The starting design is a nanobody that sits against the helices and N-terminal loop of an archaeal HPt domain-containing protein.

Target: MDGFDAEEWAEMQEMYINHTTKELAKIQEDIDNIIIDSLRTFGHNIKGSGGMYGFEEVTNLGTKIEASAKANDRNKIKLLLEELSDFLKTKI

Starting nanobody: QVQLQESGGGLVQAGGSLRLSCAASGNIDLILIMGWYRQAPGKERELVASITPKGITRYADSVKGRFTISRDNAKNTVYLQMNSLKPEDTAVYYCAALLLGLDAGGGLRLDEYIYWGQGTQVTVSS

Modelled complex:
């Protein structure tokens, strides 16, 4: 925020949402075959990046996804990914 | 991970013009903002102009009306048209790209996603 005006910032946030939406779609297409560590990595990355772009709910879901991946709980991860998808759709 | 290739610097007389180019390659889909910074001897590096993918521009007050930044999305290249050059525009000009920070799980800041060109010298003689 310091050093960016509101229009620049809104474009950066839009790009983050669009990119995260694309990455989520790839994961959901491959959810039954993707290895758990890839899901842990995805959760870790959005946990860190979500709040940086002003999306605390993305950080919250990332935290839960990362924890569920460490616990090998693929079913819980599937539910969390649907919650993330629903949230991202509200920001398009 | 992007690479930035600058060109177009040189020596010019006051009142003259130069056009700088910066071509980006690599992971270009992540580029949020491209722009130009400059650093004169003994001074801090300062923003000259920046542009977003949708074409939103920003300029330092000292160059408004004289410099124009533009972007060719097909070539992933930004340009800085510098008109009415003054001796105080003398500096090394650096192309910069801010990338979308996606791996920020260690408390990373946006300034860790800035990539720089090698710089090109602009010298304006009176």
């Amino acid at each position: 925020m310091d050093g960016f005006d509101a229009e620049e910032w809104a474009e950066m946030q839009e790009m983050y949402i669009n990119h995260t939406t694309k990455e989520l779609a790839k994961i959901q297409e491959d959810i039954d075959n993707i290895i758990i560590d890839s899901l842990r990595t995805f959760g870790h990355n959005i946990k860190g990046s979500g709040g940086m772009y002003g999306f605390e709910e993305v950080t919250n879901l990332g935290t839960k996804i990362e924890a569920s991946a460490k616990a090998n709980d693929r079913n819980k991860i599937k539910l969390l990914l649907e919650e993330l998808s629903d949230f991202l759709k509200t920001k398009i | 991970q992007v690479q930035l290739q600058e060109s177009g610097g040189g020596l010019v007389q006051a009142g003259g013009s130069l056009r700088l180019s910066c071509a980006a390659s690599g992971n270009i889909d992540l580029i949020l903002i491209m722009g130009w910074y400059r650093q004169a001897p003994g001074k801090e590096r300062e923003l000259v102009a920046s542009i977003t993918p949708k074409g939103i521009t920003r300029y330092a007050d000292s160059v408004k009306g004289r410099f124009t930044i533009s972007r060719d999305n097909a070539k992933n290249t930004v340009y800085l048209q510098m008109n009415s050059l003054k001796p105080e525009d003398t500096a090394v000009y650096y192309c910069a790209a801010l990338l979308l920070g996606l791996d920020a799980g260690g408390g990373l800041r946006l300034d860790e996603y800035i990539y720089w060109g090698q710089g090109t010298q602009v010298t304006v003689s009176s």

The nanobody's CDR1 rests on target Phe4, Met12 and Met15, while CDR2 meets the acidic Glu7, Glu8, Glu11 and Glu14. CDR3 covers target Tyr16, His19, Gly48, Met52 and Tyr53. Numbering is sequential along each chain, not an antibody scheme.

All structures and effects on binding here are computed, not measured. Each mutant alters the baseline, the best nanobody so far, and is compared with it.

Arg58 in CDR2 forms a salt bridge with target Glu8 and hydrogen-bonds to the Gly3 backbone. Leu100 in CDR3 packs against target Tyr16, His19 and Tyr53. Does arginine 58 to aspartate with leucine 100 to arginine give a stronger binder, a weaker one, or no change?

Result: A much weaker binder is predicted, with no reliable pose. Aspartate would face a like charge and arginine would crowd an aromatic patch, so either could be responsible.

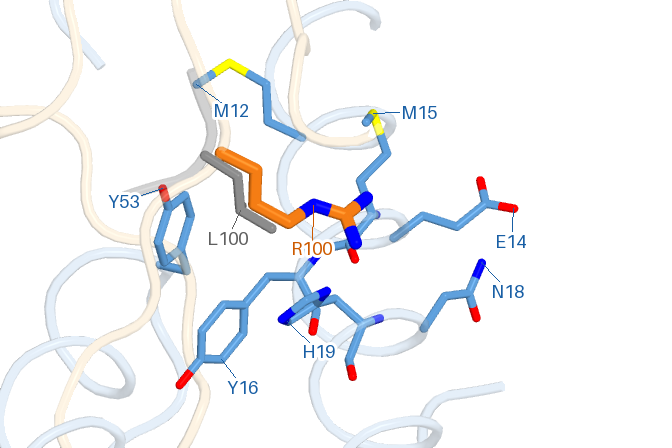
Leucine 100 to arginine, overlaid on the earlier pose near target Tyr16, His19 and Tyr53, with the old side chain gray, the new orange and the target blue. In every panel, a dashed line is a polar contact in that particular model; some don't hold up in repeat predictions, and the text doesn't count them.

Could leucine 32 to asparagine, at a CDR1 position lying against target Met12 and Met15, tighten the hold?

Result: No, the predicted hold is far looser, and no convincing pose emerges. A polar amide is probably a poor substitute for leucine against these greasy methionines.

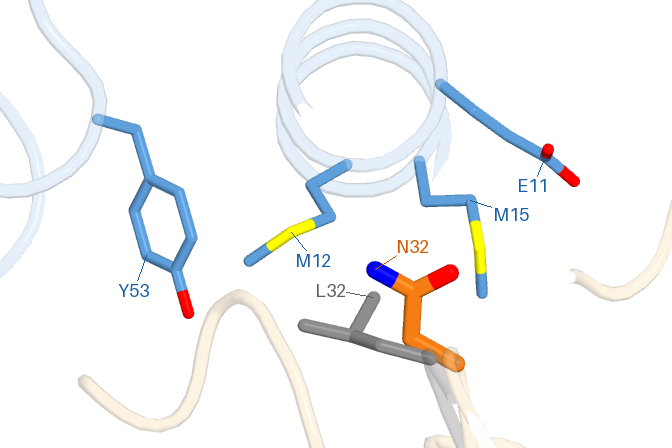
Leucine 32 to asparagine, overlaid on the earlier pose near target Met12 and Met15.

Ile56 in CDR2 leans on target Glu7, and Gly105 in CDR3 grazes target His44. Should I worry about isoleucine 56 to serine with glycine 105 to asparagine?

Result: Yes, predicted binding worsens greatly and the placement becomes uncertain. Serine offers less nonpolar surface, and asparagine may restrict the loop, but their effects cannot be separated.

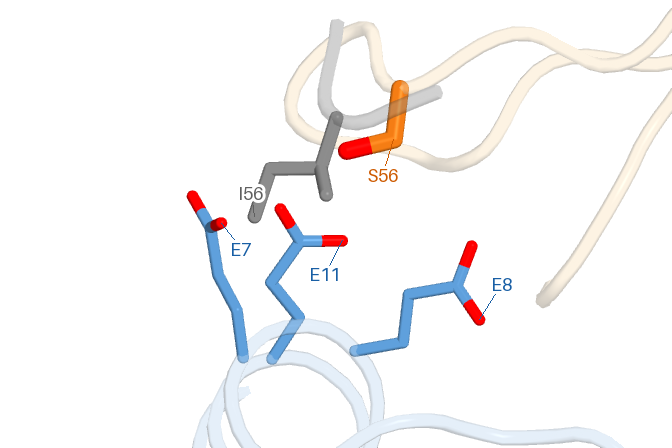
Isoleucine 56 to serine, near target Glu7, Glu8 and Glu11.

In CDR3, Leu102 contacts target Tyr16 and His19, and Ala104 contacts target Gly48 and Met52. Does leucine 102 to histidine with alanine 104 to glycine outperform the baseline?

Result: Yes, it is predicted to bind better and becomes the baseline. His102 packs on target His19, while Gly104 only brushes Asn45, Gly48 and Ser49. Histidine's polar ring or glycine's flexibility may help the loop settle.

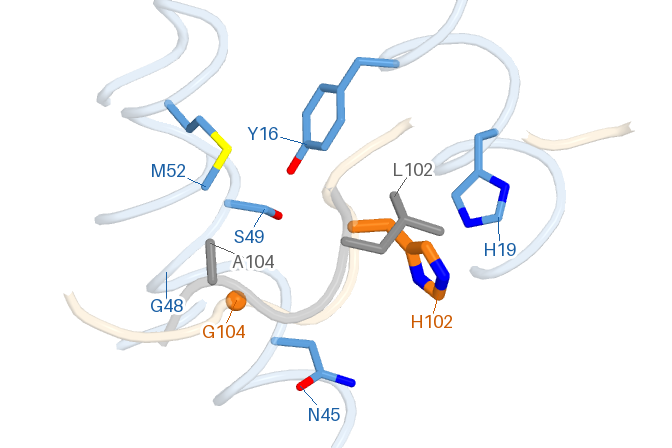
Leucine 102 to histidine and alanine 104 to glycine, with target His19, Asn45, Gly48 and Ser49.

Ser50 in CDR2 and Leu99 in CDR3 lightly touch target Glu8 and Tyr53, respectively. Would serine 50 to glycine with leucine 99 to alanine make a stronger or weaker candidate?

Result: Far weaker, by prediction, and without a dependable pose. Such faint contacts do not explain this; perhaps one or both residues support the nanobody's own loops.

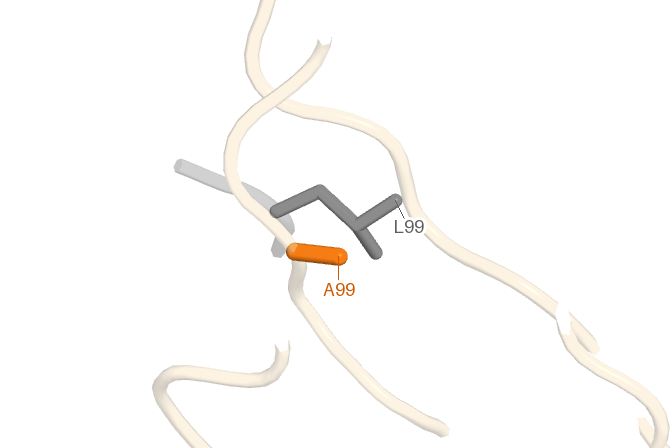
Leucine 99 to alanine, with no target residue close enough to draw.

Glu112 in CDR3 has no lasting contact with the target. Is glutamate 112 to aspartate worse at binding than the baseline?

Result: No, it is predicted to be better and is carried forward. Asp112 makes no lasting contact either, so any benefit of the shorter acid is presumably indirect.

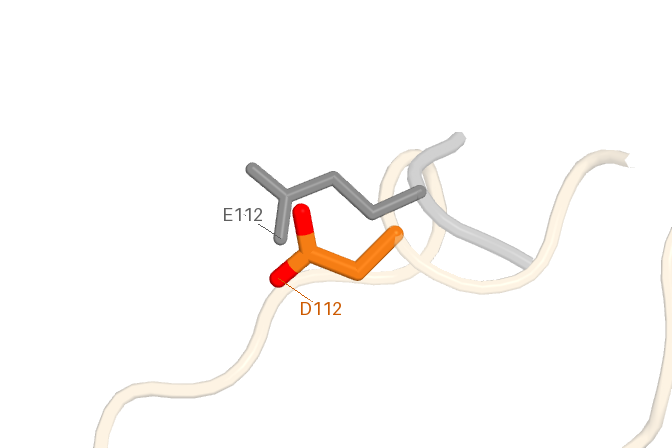
Glutamate 112 to aspartate, with no target residue close enough to draw.

Ile31 in CDR1 skims target Met15, and Tyr113 in CDR3 rests on target Met52. Is isoleucine 31 to phenylalanine with tyrosine 113 to phenylalanine stronger, weaker or unchanged?

Result: Much weaker, in the prediction. Both phenylalanines keep their predecessors' contacts, which leaves the drop unexplained. The added bulk at 31 or the missing hydroxyl at 113 might disturb loop shape.

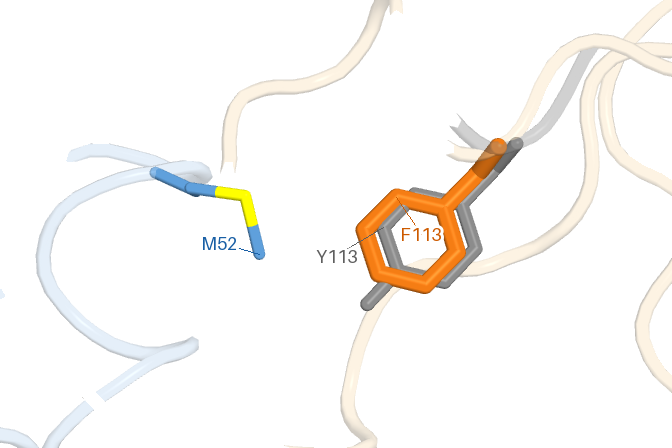
Tyrosine 113 to phenylalanine, beside target Met52.

In CDR2, Thr52 packs against target Glu8 and Glu11 and hydrogen-bonds to Glu11, while Ile56 lies on Glu7. Could threonine 52 to valine with isoleucine 56 to threonine strengthen the grip?

Result: No, the modelled grip is far looser, with no trustworthy pose. Valine lacks the hydroxyl that bonds to target Glu11, a plausible cause, though a more polar residue at 56 may also matter.

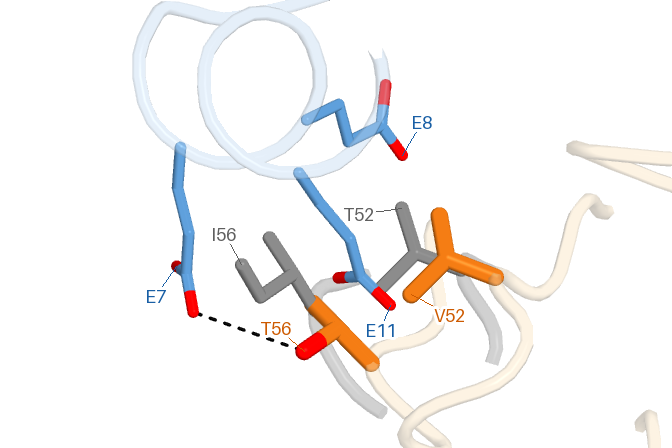
Threonine 52 to valine and isoleucine 56 to threonine, with target Glu7, Glu8 and Glu11.

Leu110 in CDR3 sits against target Met52 and Tyr53. Is leucine 110 to glutamine cause for concern?

Result: Yes, binding is predicted to fall sharply. Gln110 keeps no stable contact, suggesting that in this baseline it cannot replace leucine's hydrophobic packing.

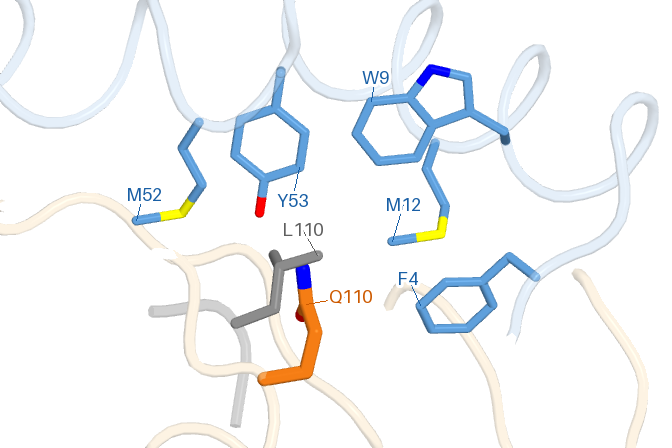
Leucine 110 to glutamine, near target Phe4, Met52 and Tyr53.

Lys54 in CDR2 forms a salt bridge with target Glu14, and meets Glu11 through packing and a backbone hydrogen bond. Gly105 grazes target His44 and Gly48. Does lysine 54 to histidine with glycine 105 to alanine beat the baseline?

Result: No, its predicted binding falls far short. His54 keeps the Glu11 contacts and adds a hydrogen bond there, and nanobody Leu98 gains target Met12. However, the salt bridge disappears and Ala105 drifts out of contact, and either loss could outweigh the gains.

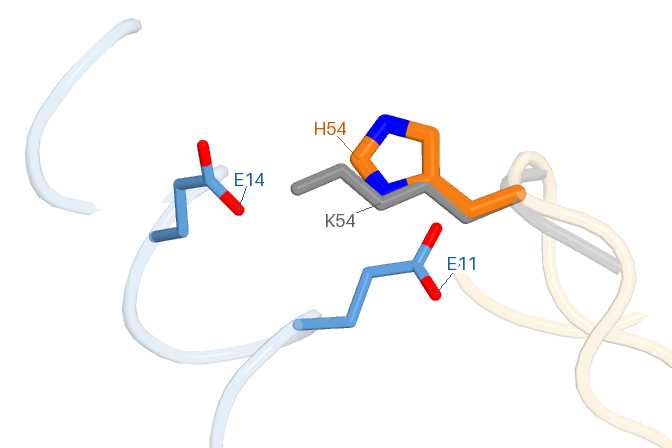
Lysine 54 to histidine, with target Glu11 and Glu14.

Ile56 packs against target Glu7, and Leu108 in CDR3 just reaches target Met52. Would isoleucine 56 to valine with leucine 108 to arginine be a stronger or weaker candidate?

Result: Stronger, the prediction says, and both mutations join the baseline. Val56 and Arg108 keep the old contacts, and the nanobody's Gly105 backbone gains a hydrogen bond to target His44. Valine stays nonpolar, unlike the serine and threonine tried here, and arginine may suit the acidic target, but neither is tested alone.

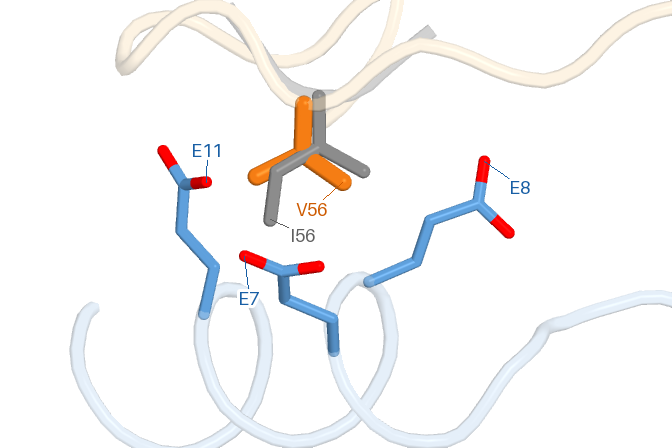
Isoleucine 56 to valine, near target Glu7, Glu8 and Glu11.

Pro53 in CDR2 rests on target Met15, and Leu110 now contacts target Phe4, Met52 and Tyr53. Does proline 53 to glycine with leucine 110 to glutamine bind worse than the baseline?

Result: No, it is predicted to bind better and becomes the new baseline. The Gly53 backbone hydrogen-bonds to target Glu11, plausibly through the amide hydrogen that proline lacks. Gln110 holds target Phe4 and Tyr53 but not Met52, and nanobody Arg58 loses its packing against Glu8. Glutamine fared badly alone, so Gly53 may compensate, or the mutations at 56 and 108 may have changed its setting.

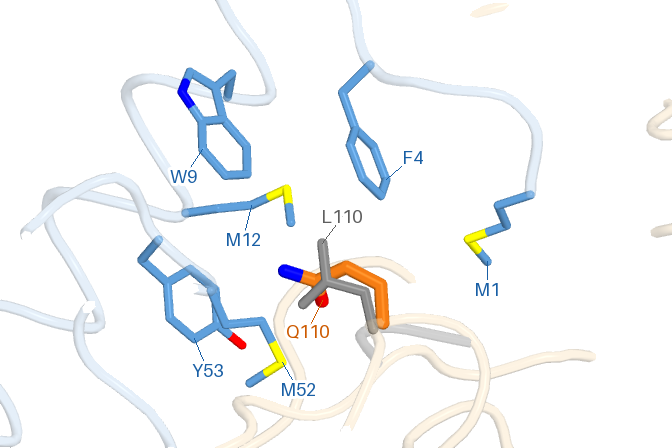
Leucine 110 to glutamine, with target Phe4, Met52 and Tyr53.

Lys54 engages target Glu11 and Glu14, while His102 now both packs against and hydrogen-bonds to target His19. Is lysine 54 to leucine with histidine 102 to phenylalanine stronger, weaker or unchanged?

Result: Much weaker binding is expected, and no clear pose is found. Leucine cannot form the salt bridge, nor phenylalanine the side-chain hydrogen bond, so either loss may be to blame.

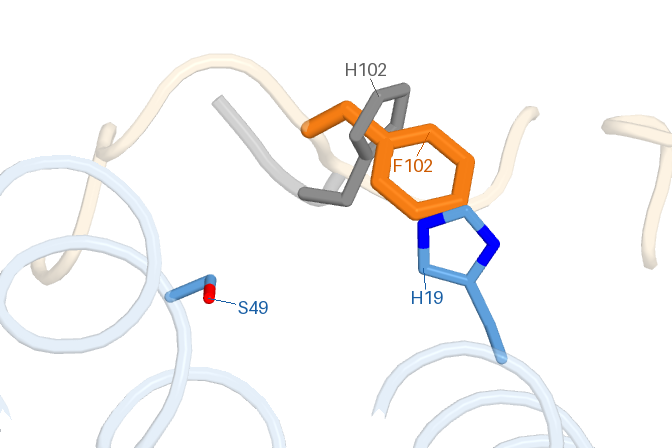
Histidine 102 to phenylalanine, overlaid on the earlier pose near target His19 and Ser49.

The Gly104 backbone now hydrogen-bonds to target Asn45, and Arg109 in CDR3 brushes target Met52. Could glycine 104 to alanine with arginine 109 to lysine improve the hold?

Result: No, the predicted hold stays similar, so the baseline stands. Ala104 trades the hydrogen bond for packing on target Gly48 and Ser49, Lys109 still brushes Met52, and Gln110 loses target Phe4. These shifts may roughly cancel.

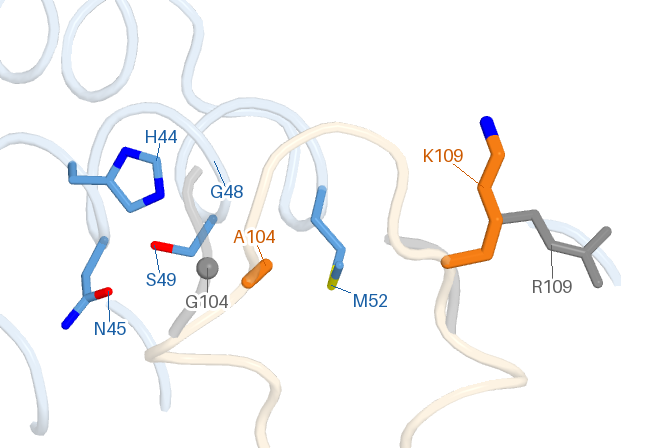
Glycine 104 to alanine and arginine 109 to lysine, with target Asn45, Gly48, Ser49 and Met52.

Leu30 in CDR1 makes slight contact with target His19, as Arg109 does with target Met52. Should I be wary of leucine 30 to asparagine with arginine 109 to leucine?

Result: Yes, predicted binding worsens. Asn30 still grazes His19, and Leu109 packs against Met52 and Tyr53. Yet nanobody Tyr37 and Leu98 lose target Met1, and Gly105 loses its bond to target His44, so the new packing may pull CDR3 out of place.

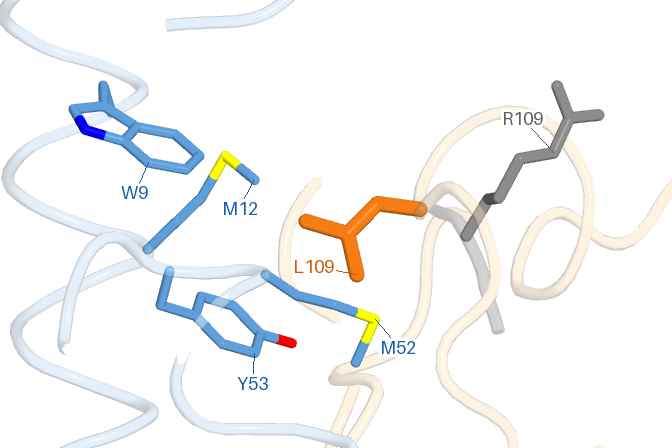
Arginine 109 to leucine, with the old binder overlaid on the new pose near target Met52 and Tyr53.

Gly101 in CDR3 hydrogen-bonds to target Tyr53 through its backbone. Does glycine 101 to arginine outperform the baseline?

Result: No, it is predicted to underperform badly. Arg101 keeps that bond and adds packing on target Met52 and Tyr53. The bond to target His44 moves from Gly105 to Gly104, while Leu98 loses target Met1 and Gln110 loses target Phe4. The long side chain probably displaces the loop.

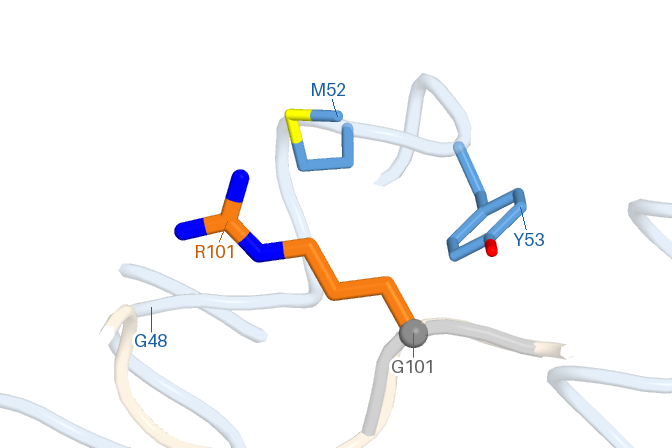
Glycine 101 to arginine, with target Gly48, Met52 and Tyr53.

The best design overall carries Gly53, Val56, His102, Gly104, Arg108, Gln110 and Asp112. It has a confidently modelled interface and is predicted to bind far better than the start.

Final nanobody: QVQLQESGGGLVQAGGSLRLSCAASGNIDLILIMGWYRQAPGKERELVASITGKGVTRYADSVKGRFTISRDNAKNTVYLQMNSLKPEDTAVYYCAALLLGHDGGGGRRQDDYIYWGQGTQVTVSS

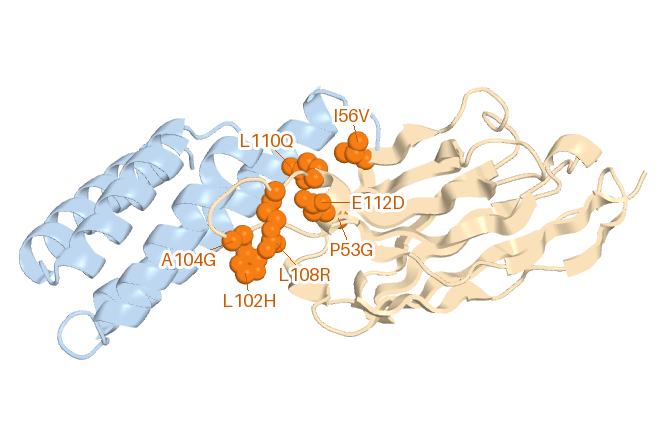
The final complex, with the target pale blue, the nanobody pale orange and side chains that differ from the start as orange spheres.

What does this target want from a binder?

Along the target's acidic helix, the predictions favor positive charges at nanobody positions 54 and 58, facing Glu14 and Glu8. They also favor a hydroxyl at 52 and a free backbone amide at 53 for target Glu11, and a branched nonpolar residue at 56 against Glu7. These preferences are inferred from paired mutations.

Against the target's nonpolar surface, they favor Leu32 on Met12 and Met15, and the retained Leu100 and Tyr113 around Tyr53 and Met52. Nanobody His102 suits target His19. Glycines at 101 and 105 and a small residue at 104 seem to let CDR3 lie close to the target. Aspartate is preferred to glutamate at 112, and glutamine at 110 works only in some settings.

The predictions disfavor a polar amide at 32, bulk at 101, and mutants that give up the CDR2 salt bridges. They also warn against assuming that a lightly touching residue is dispensable, or that extra local packing is worth losing contacts elsewhere.